Designing a nanobody against Si:ch73-211l13.2

A methionine near the end of a helix, ringed by lysines and a leucine, was the landmark of this site on Si:ch73-211l13.2, a protein from the killifish Nothobranchius. The binder was a nanobody, numbered here sequentially along its chain. All structures and binding outcomes were computed from modelled interfaces, not measured.

The target, possibly one domain of the full protein: MEGTSASTTLDRKNISNTAPRKAGKARCKWTDDEVKAVERHLLHFITSCKVPDKKECDSCIQAELAALKGRDWVAVKYYIHNRILTLKRKMNK

The starting nanobody: EVQLVESGGGLVQTGDSLRLSCAASGSSGHLYVWAWFRQAPGKQRELVARVMTPDNIKYADFAKVRFTISRDTAKQTVYLQMSSLRPEDTAVYYCAVLEGFDKYWGQGTQVTVSS

Here is the predicted structure of the unmutated complex.
Amino acid sequence: MEGTSASTTLDRKNISNTAPRKAGKARCKWTDDEVKAVERHLLHFITSCKVPDKKECDSCIQAELAALKGRDWVAVKYYIHNRILTLKRKMNK
Amino acid sequence: EVQLVESGGGLVQTGDSLRLSCAASGSSGHLYVWAWFRQAPGKQRELVARVMTPDNIKYADFAKVRFTISRDTAKQTVYLQMSSLRPEDTAVYYCAVLEGFDKYWGQGTQVTVSS
């Protein structure tokens, strides 16, 4: 479900070339700069297999405003969650 | 680029123990998941165990009781302690790691368990 749509608001509507947060769905890939920014602050969540809460994600975004400009706290939370799942899955085979 | 070197394999007898080691070098980032796989002749490579943290380890069913995976982060090394070895454990054992999104493999170390 999340792979179809994402947003910077709390709802999950809409994709086309509108406000920057909606355009972000068409480019779901995280850039190297975004990944580095998240890992500077939230690496310990990945390594401990724990998903950060809203406050922790917001703190990361606030500290990395330039790099994470197009991401809201939900995107950061799901990035960490999906990172953990992907790491486990890649090492099953 | 990450390079992995396995060591500790050899010929042993049924009931013996062995400890395999795998040391990583050349990493530029965090090594998130370490694992041991094995491949017996004519069979597919199979997971033996993987570790992310001491509290996040997965073992294959055949390994749960007899094998222990552990890592030494300071030495960038993962270990596989194998106990009560059986002839069916005979295989090439491979170390693997994930750095970022990339998986790297060692060349393998042979473990042979005689009757």

Trial 1 made the substitution A35→L in the binder's CDR1, where alanine had rested against that methionine, the target's M91. Binding was predicted to be weaker than for the starting design, which was kept. The variant had no reliable pose, but leucine may have been too large to fit beside M91.

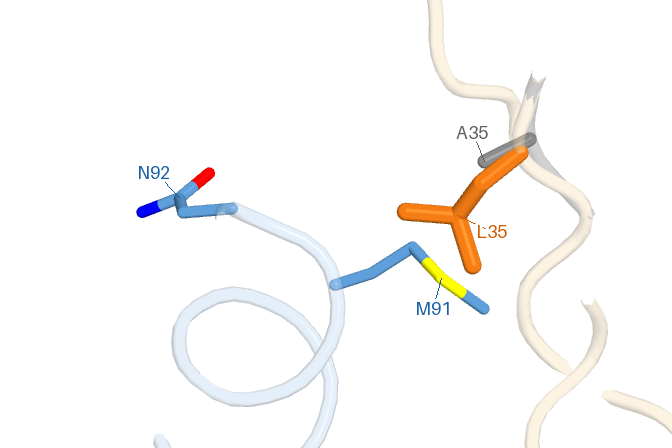
A35→L near the target's M91 and N92, with the old side chain gray, the new one orange and target residues blue. Each close-up shows one of several predicted models, with close polar atoms joined by dashes; the discussion ignores those that don't recur across predictions.

Trial 2 combined R50→Y, M52→I, L98→Y and F101→E. On the target, R50 had contacted K88, M91 and N92; M52 had met C49, L87 and K88; L98 had met L87, K90 and M91; and F101 had met R83 and K90. In simulations, the variant was predicted to bind far less favorably than the start. Its placement was uncertain, and no single substitution could be blamed.

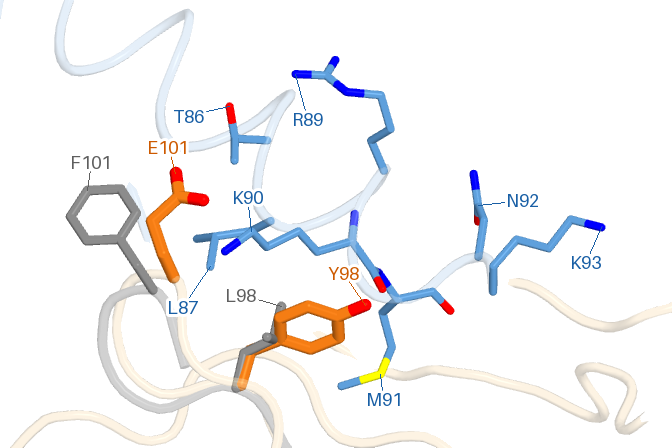
F101→E and L98→Y near the target's L87, K90 and M91.

Trial 3 paired N56→F, next to the target's C49, with L98→W, next to its L87, K90 and M91. With both in place, binding was expected to fall sharply. No dependable pose emerged, though either large ring could have crowded the interface.

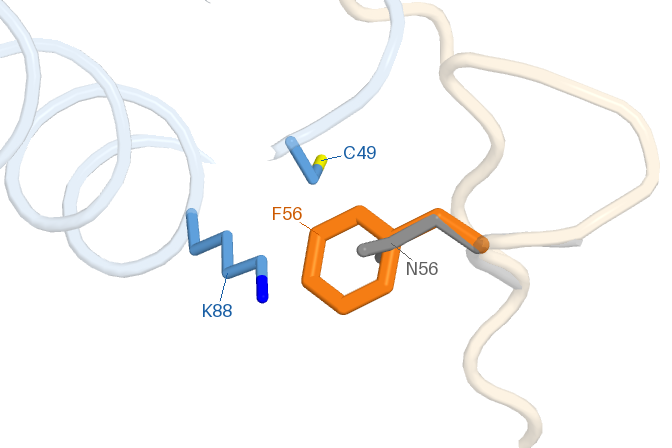
N56→F near the target's C49 and K88.

Trial 4 introduced Y32→T, K58→D, G100→T and F101→N. Y32 had hydrogen-bonded to the target's E39 and lain against L43, I46, T47, R83 and L87. K58 had grazed N92, G100 and F101 had contacted R83, and F101 had also reached K90. Predicted binding was weaker than that of the best design so far. The pose was unresolved, although threonine probably covered less of the hydrophobic patch than tyrosine had.

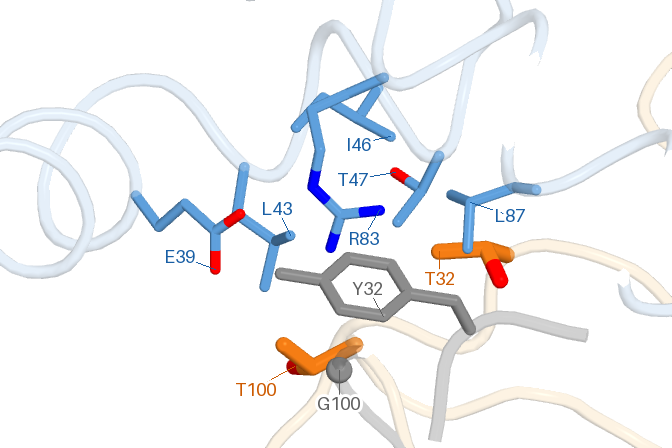
Y32→T and G100→T with the target's E39, L43, I46 and R83.

Trial 5 tested R50→K alone, replacing a CDR2 arginine that lay along the target's K88 and M91 and hydrogen-bonded to N92. The variant was predicted to bind less favorably, leaving the start in place. It lacked a trustworthy pose. Since lysine kept the charge, arginine's reach and flat, hydrogen-bonding tip probably mattered.

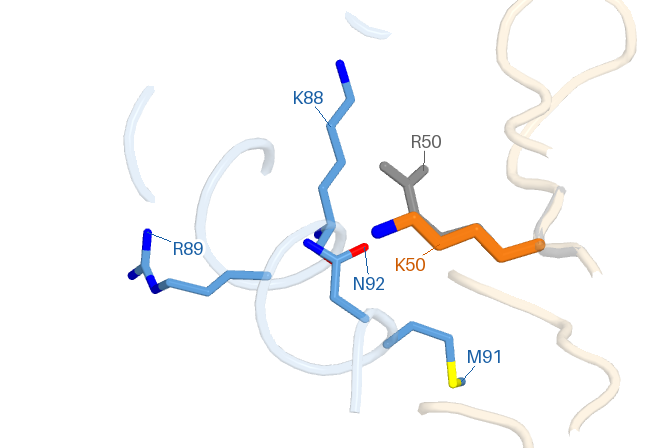
R50→K near the target's K88, M91 and N92.

Trial 6 made W34→M, M52→F, T53→S and L98→A. W34 had no lasting contact, M52 had touched the target's C49, L87 and K88, T53 its S48, and L98 its L87, K90 and M91. Binding was expected to increase, and all four were carried forward. F52 kept the methionine's partners, and S53 hydrogen-bonded to the backbone of the target's T47. M34 only brushed M91, and A98 only brushed L87 and M91. The ring may have filled its niche better while alanine eased crowding, but neither was tested alone.

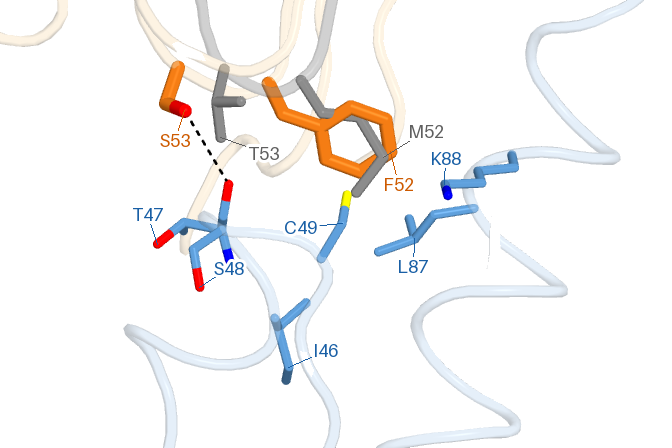
M52→F and T53→S with the target's T47, C49, L87 and K88.

Trial 7 placed E99→D and G100→D in CDR3. E99 had no regular partner, while the backbone of G100 had hydrogen-bonded to the target's R83. Binding was predicted to be on par with the best design so far, so neither was kept. D100 formed a salt bridge with R83, and the D99 backbone bonded to K90. Losses elsewhere may have offset this: Y32 lost its bond to the target's E39, and F37 and R50 lost contact with its N92.

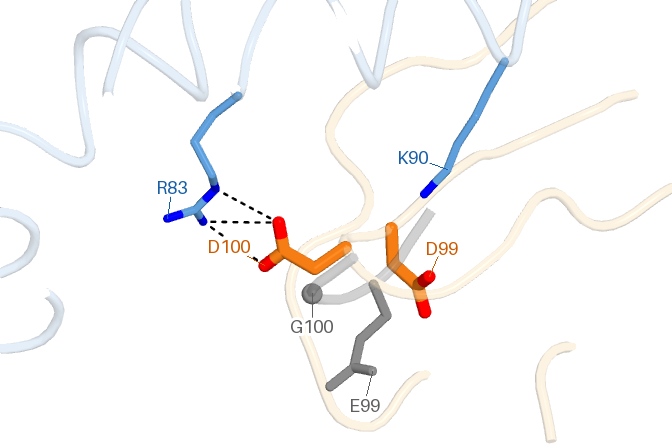
G100→D and E99→D with the target's R83 and K90.

Trial 8 joined A35→F and N56→H. A35 had lightly touched the target's M91, and N56 had bonded to the S48 backbone and leaned on C49. The modelled variant bound much less favorably than the best design so far. No pose was reliable, but as in trials 1 and 3, these positions may have lacked room for bulk.

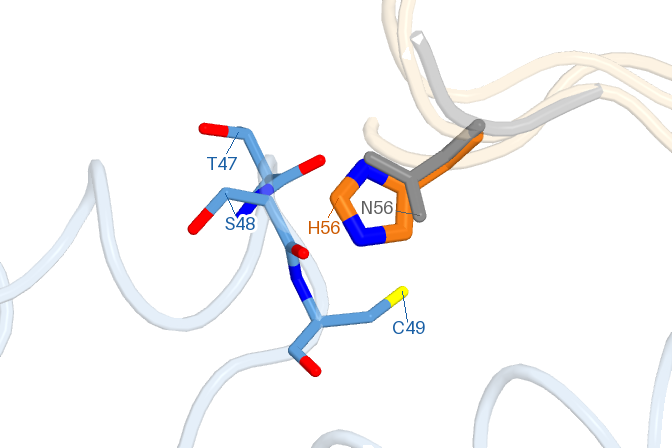
N56→H near the target's S48 and C49.

Trial 9 made F52→G, N56→L, K58→R and G100→A. F52 had sat among the target's C49, L87 and K88, N56 by S48 and C49, K58 just within reach of N92, and G100 by R83. Binding was expected to drop steeply. The complex could not be placed with confidence. Removing the F52 ring plausibly left a hole, though the other substitutions could have contributed.

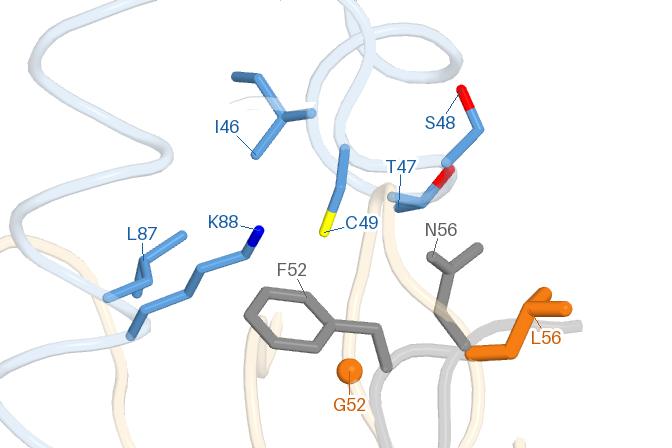
F52→G and N56→L near the target's C49, L87 and K88.

Trial 10 paired Y32→L with N56→A. Y32 had bonded to the target's E39 and covered L43, I46 and L87, while N56 had contacted S48 and C49. Predicted binding was stronger than that of the best design so far, and both were retained. L32 lay against L43 and L87, and A56 against C49. F52 gained the target's T47, while A96 lost its M91. Two hydrogen bonds had gone, which suggested that a close nonpolar fit counted for more here.

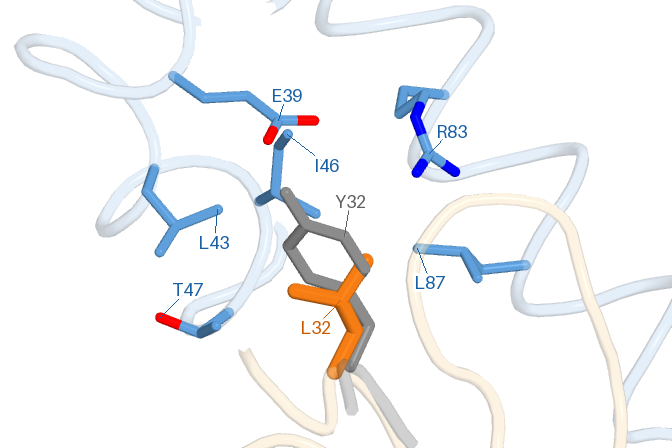
Y32→L with the target's E39, L43, I46 and L87.

Trial 11 made H30→G and L31→I in CDR1. H30 had rested on the target's L43, and L31 had no stable contact. In simulations, the variant was predicted to bind about as favorably as the best design so far, which stood. Neither new residue engaged the target consistently, so the histidine contact seemed dispensable.

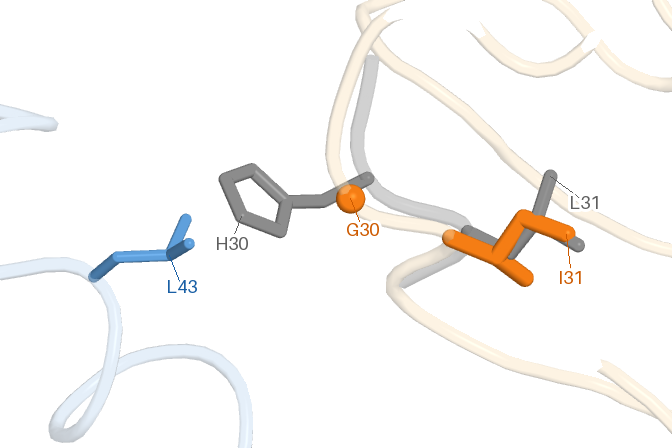
H30→G and L31→I with the target's L43.

Trial 12 reworked CDR3 with V97→T, E99→D, G100→D and F101→D. V97 had skimmed the target's M91, E99 had no partner, G100 had bonded to R83, and F101 had leaned on R83 and bonded through its backbone to K90. Binding was expected to rise, and all four were adopted. D100 made a salt bridge with R83, the backbones of D99 and D100 bonded to K90, and T97 and D101 touched the target only lightly. Elsewhere, L32 reached the target's I46, A98 left its M91, and R50 lay near the like-charged K88. An acidic loop plausibly suited this basic helix, but D99 and D100 had brought no gain in trial 7, so the other two substitutions or the changed background probably mattered.

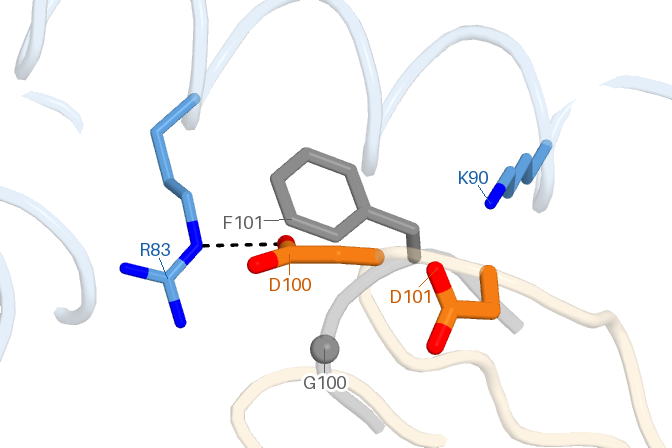
G100→D and F101→D with the target's R83 and K90.

Trial 13 combined H30→K, L32→F, A56→V and D99→P. H30 had touched the target's L43; L32 its L43, I46 and L87; A56 its S48 and C49; and the D99 backbone its K90. Binding was predicted to be far weaker than that of the best design so far. No convincing pose was found. Proline may have distorted CDR3, or valine overfilled position 56.

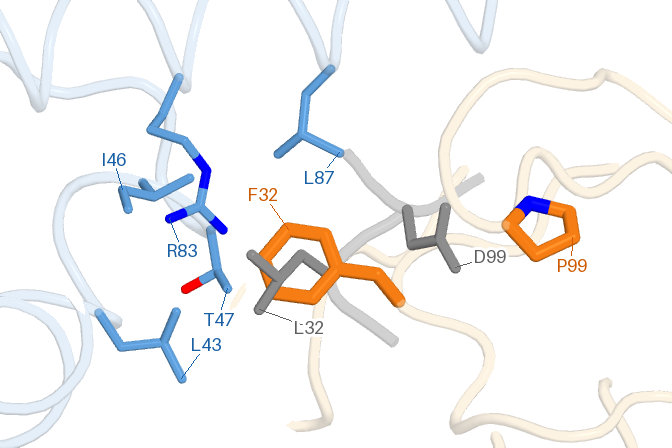
L32→F and D99→P with the target's L43, I46, R83 and L87.

Trial 14 isolated H30→G, removing the side chain that met the target's L43. The modelled variant bound about as well as the best design so far and was not kept. Glycine made no lasting contact, L32 lost the target's I46, and R50 regained its bond to N92. Histidine again appeared to add little.

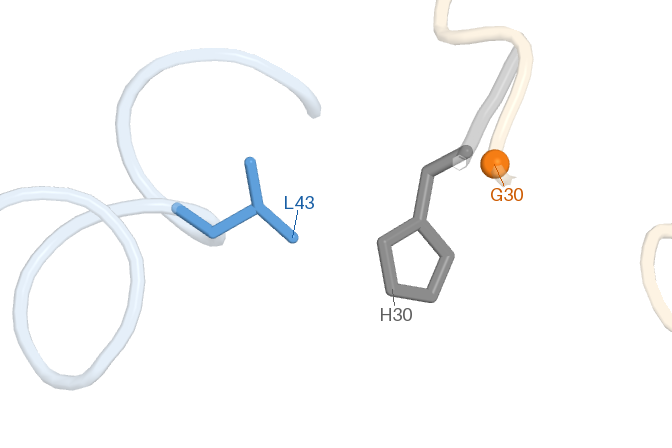
H30→G with the target's L43.

Trial 15 made L31→I, S53→T, A56→S and D100→L. L31 had no steady partner, S53 had bonded to the target's T47 backbone, A56 had touched S48 and C49, and D100 had paired with R83 and bonded to K90. Binding was expected to decrease greatly. I31 stayed clear of the target, T53 traded the T47 bond for contact with S48, and S56 kept only C49. L100 lay against E39 and R83, with a backbone bond to R83 but no salt bridge, and the binder's L32, V33 and A96 each lost a hydrophobic contact. Losing the two polar anchors may have loosened the whole interface.

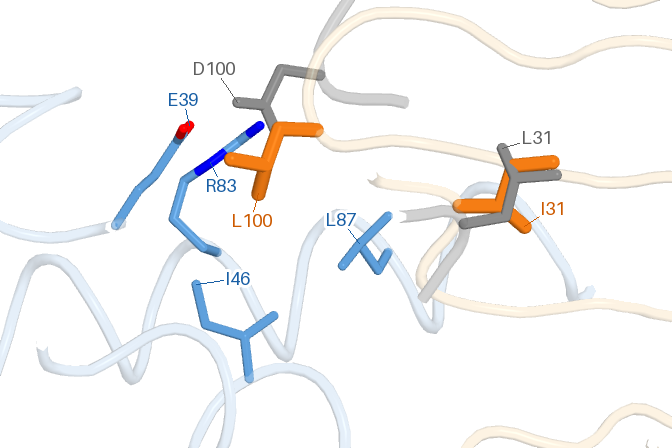
D100→L and L31→I with the target's E39, I46, R83 and L87.

Trial 16 tested L31→I alone, at a position with no consistent target contact. Predicted binding was stronger than that of the best design so far, and the substitution was kept. I31 still did not engage the target. R50 recovered its bond to the target's N92, but that had also happened without benefit in trial 14, so the contacts did not explain the gain.

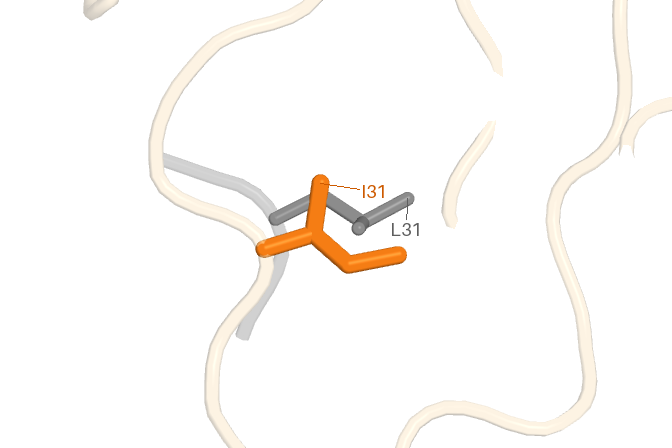
L31→I, with no target residue close enough to be drawn.

This variant was the best overall. It carried the substitutions of trials 6, 10, 12 and 16, had a confidently modelled interface, and was predicted to bind far better than the start.

Its sequence: EVQLVESGGGLVQTGDSLRLSCAASGSSGHILVMAWFRQAPGKQRELVARVFSPDAIKYADFAKVRFTISRDTAKQTVYLQMSSLRPEDTAVYYCATADDDDKYWGQGTQVTVSS

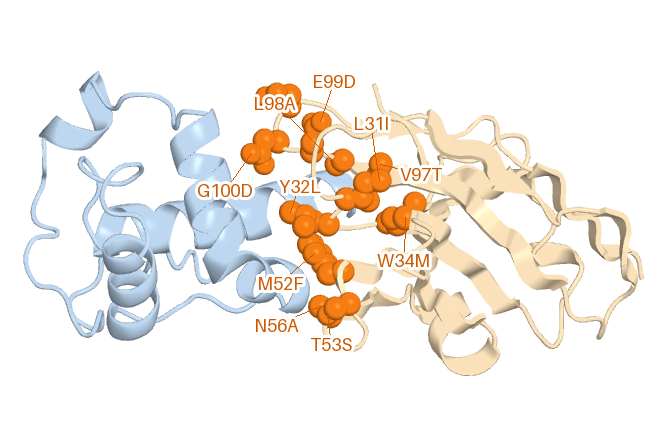
The final complex, with the target pale blue, the binder pale orange and side chains that differ from the start as orange spheres.

The predictions favored a close nonpolar fit around the target's hydrophobic residues. Its L43, I46 and L87 were covered by the binder's L32, its C49, L87 and K88 by the aromatic F52, and its M91 by V33, F37, A96, R50 and K103. They also favored arginine over lysine at binder position 50, a serine at 53 bonding to the target's T47 backbone, and an acidic CDR3 facing its R83 and K90, with D100 supplying the salt bridge. Much of this support came from substitutions made in groups.

The main thing to avoid was bulk at binder positions 35, 56 and 98, where alanine served and every variant with a side chain larger than the original was predicted to bind worse. Designs that removed the ring at 52, or put proline at 99 or leucine at 100, were also disfavored, although none of those substitutions was tested alone.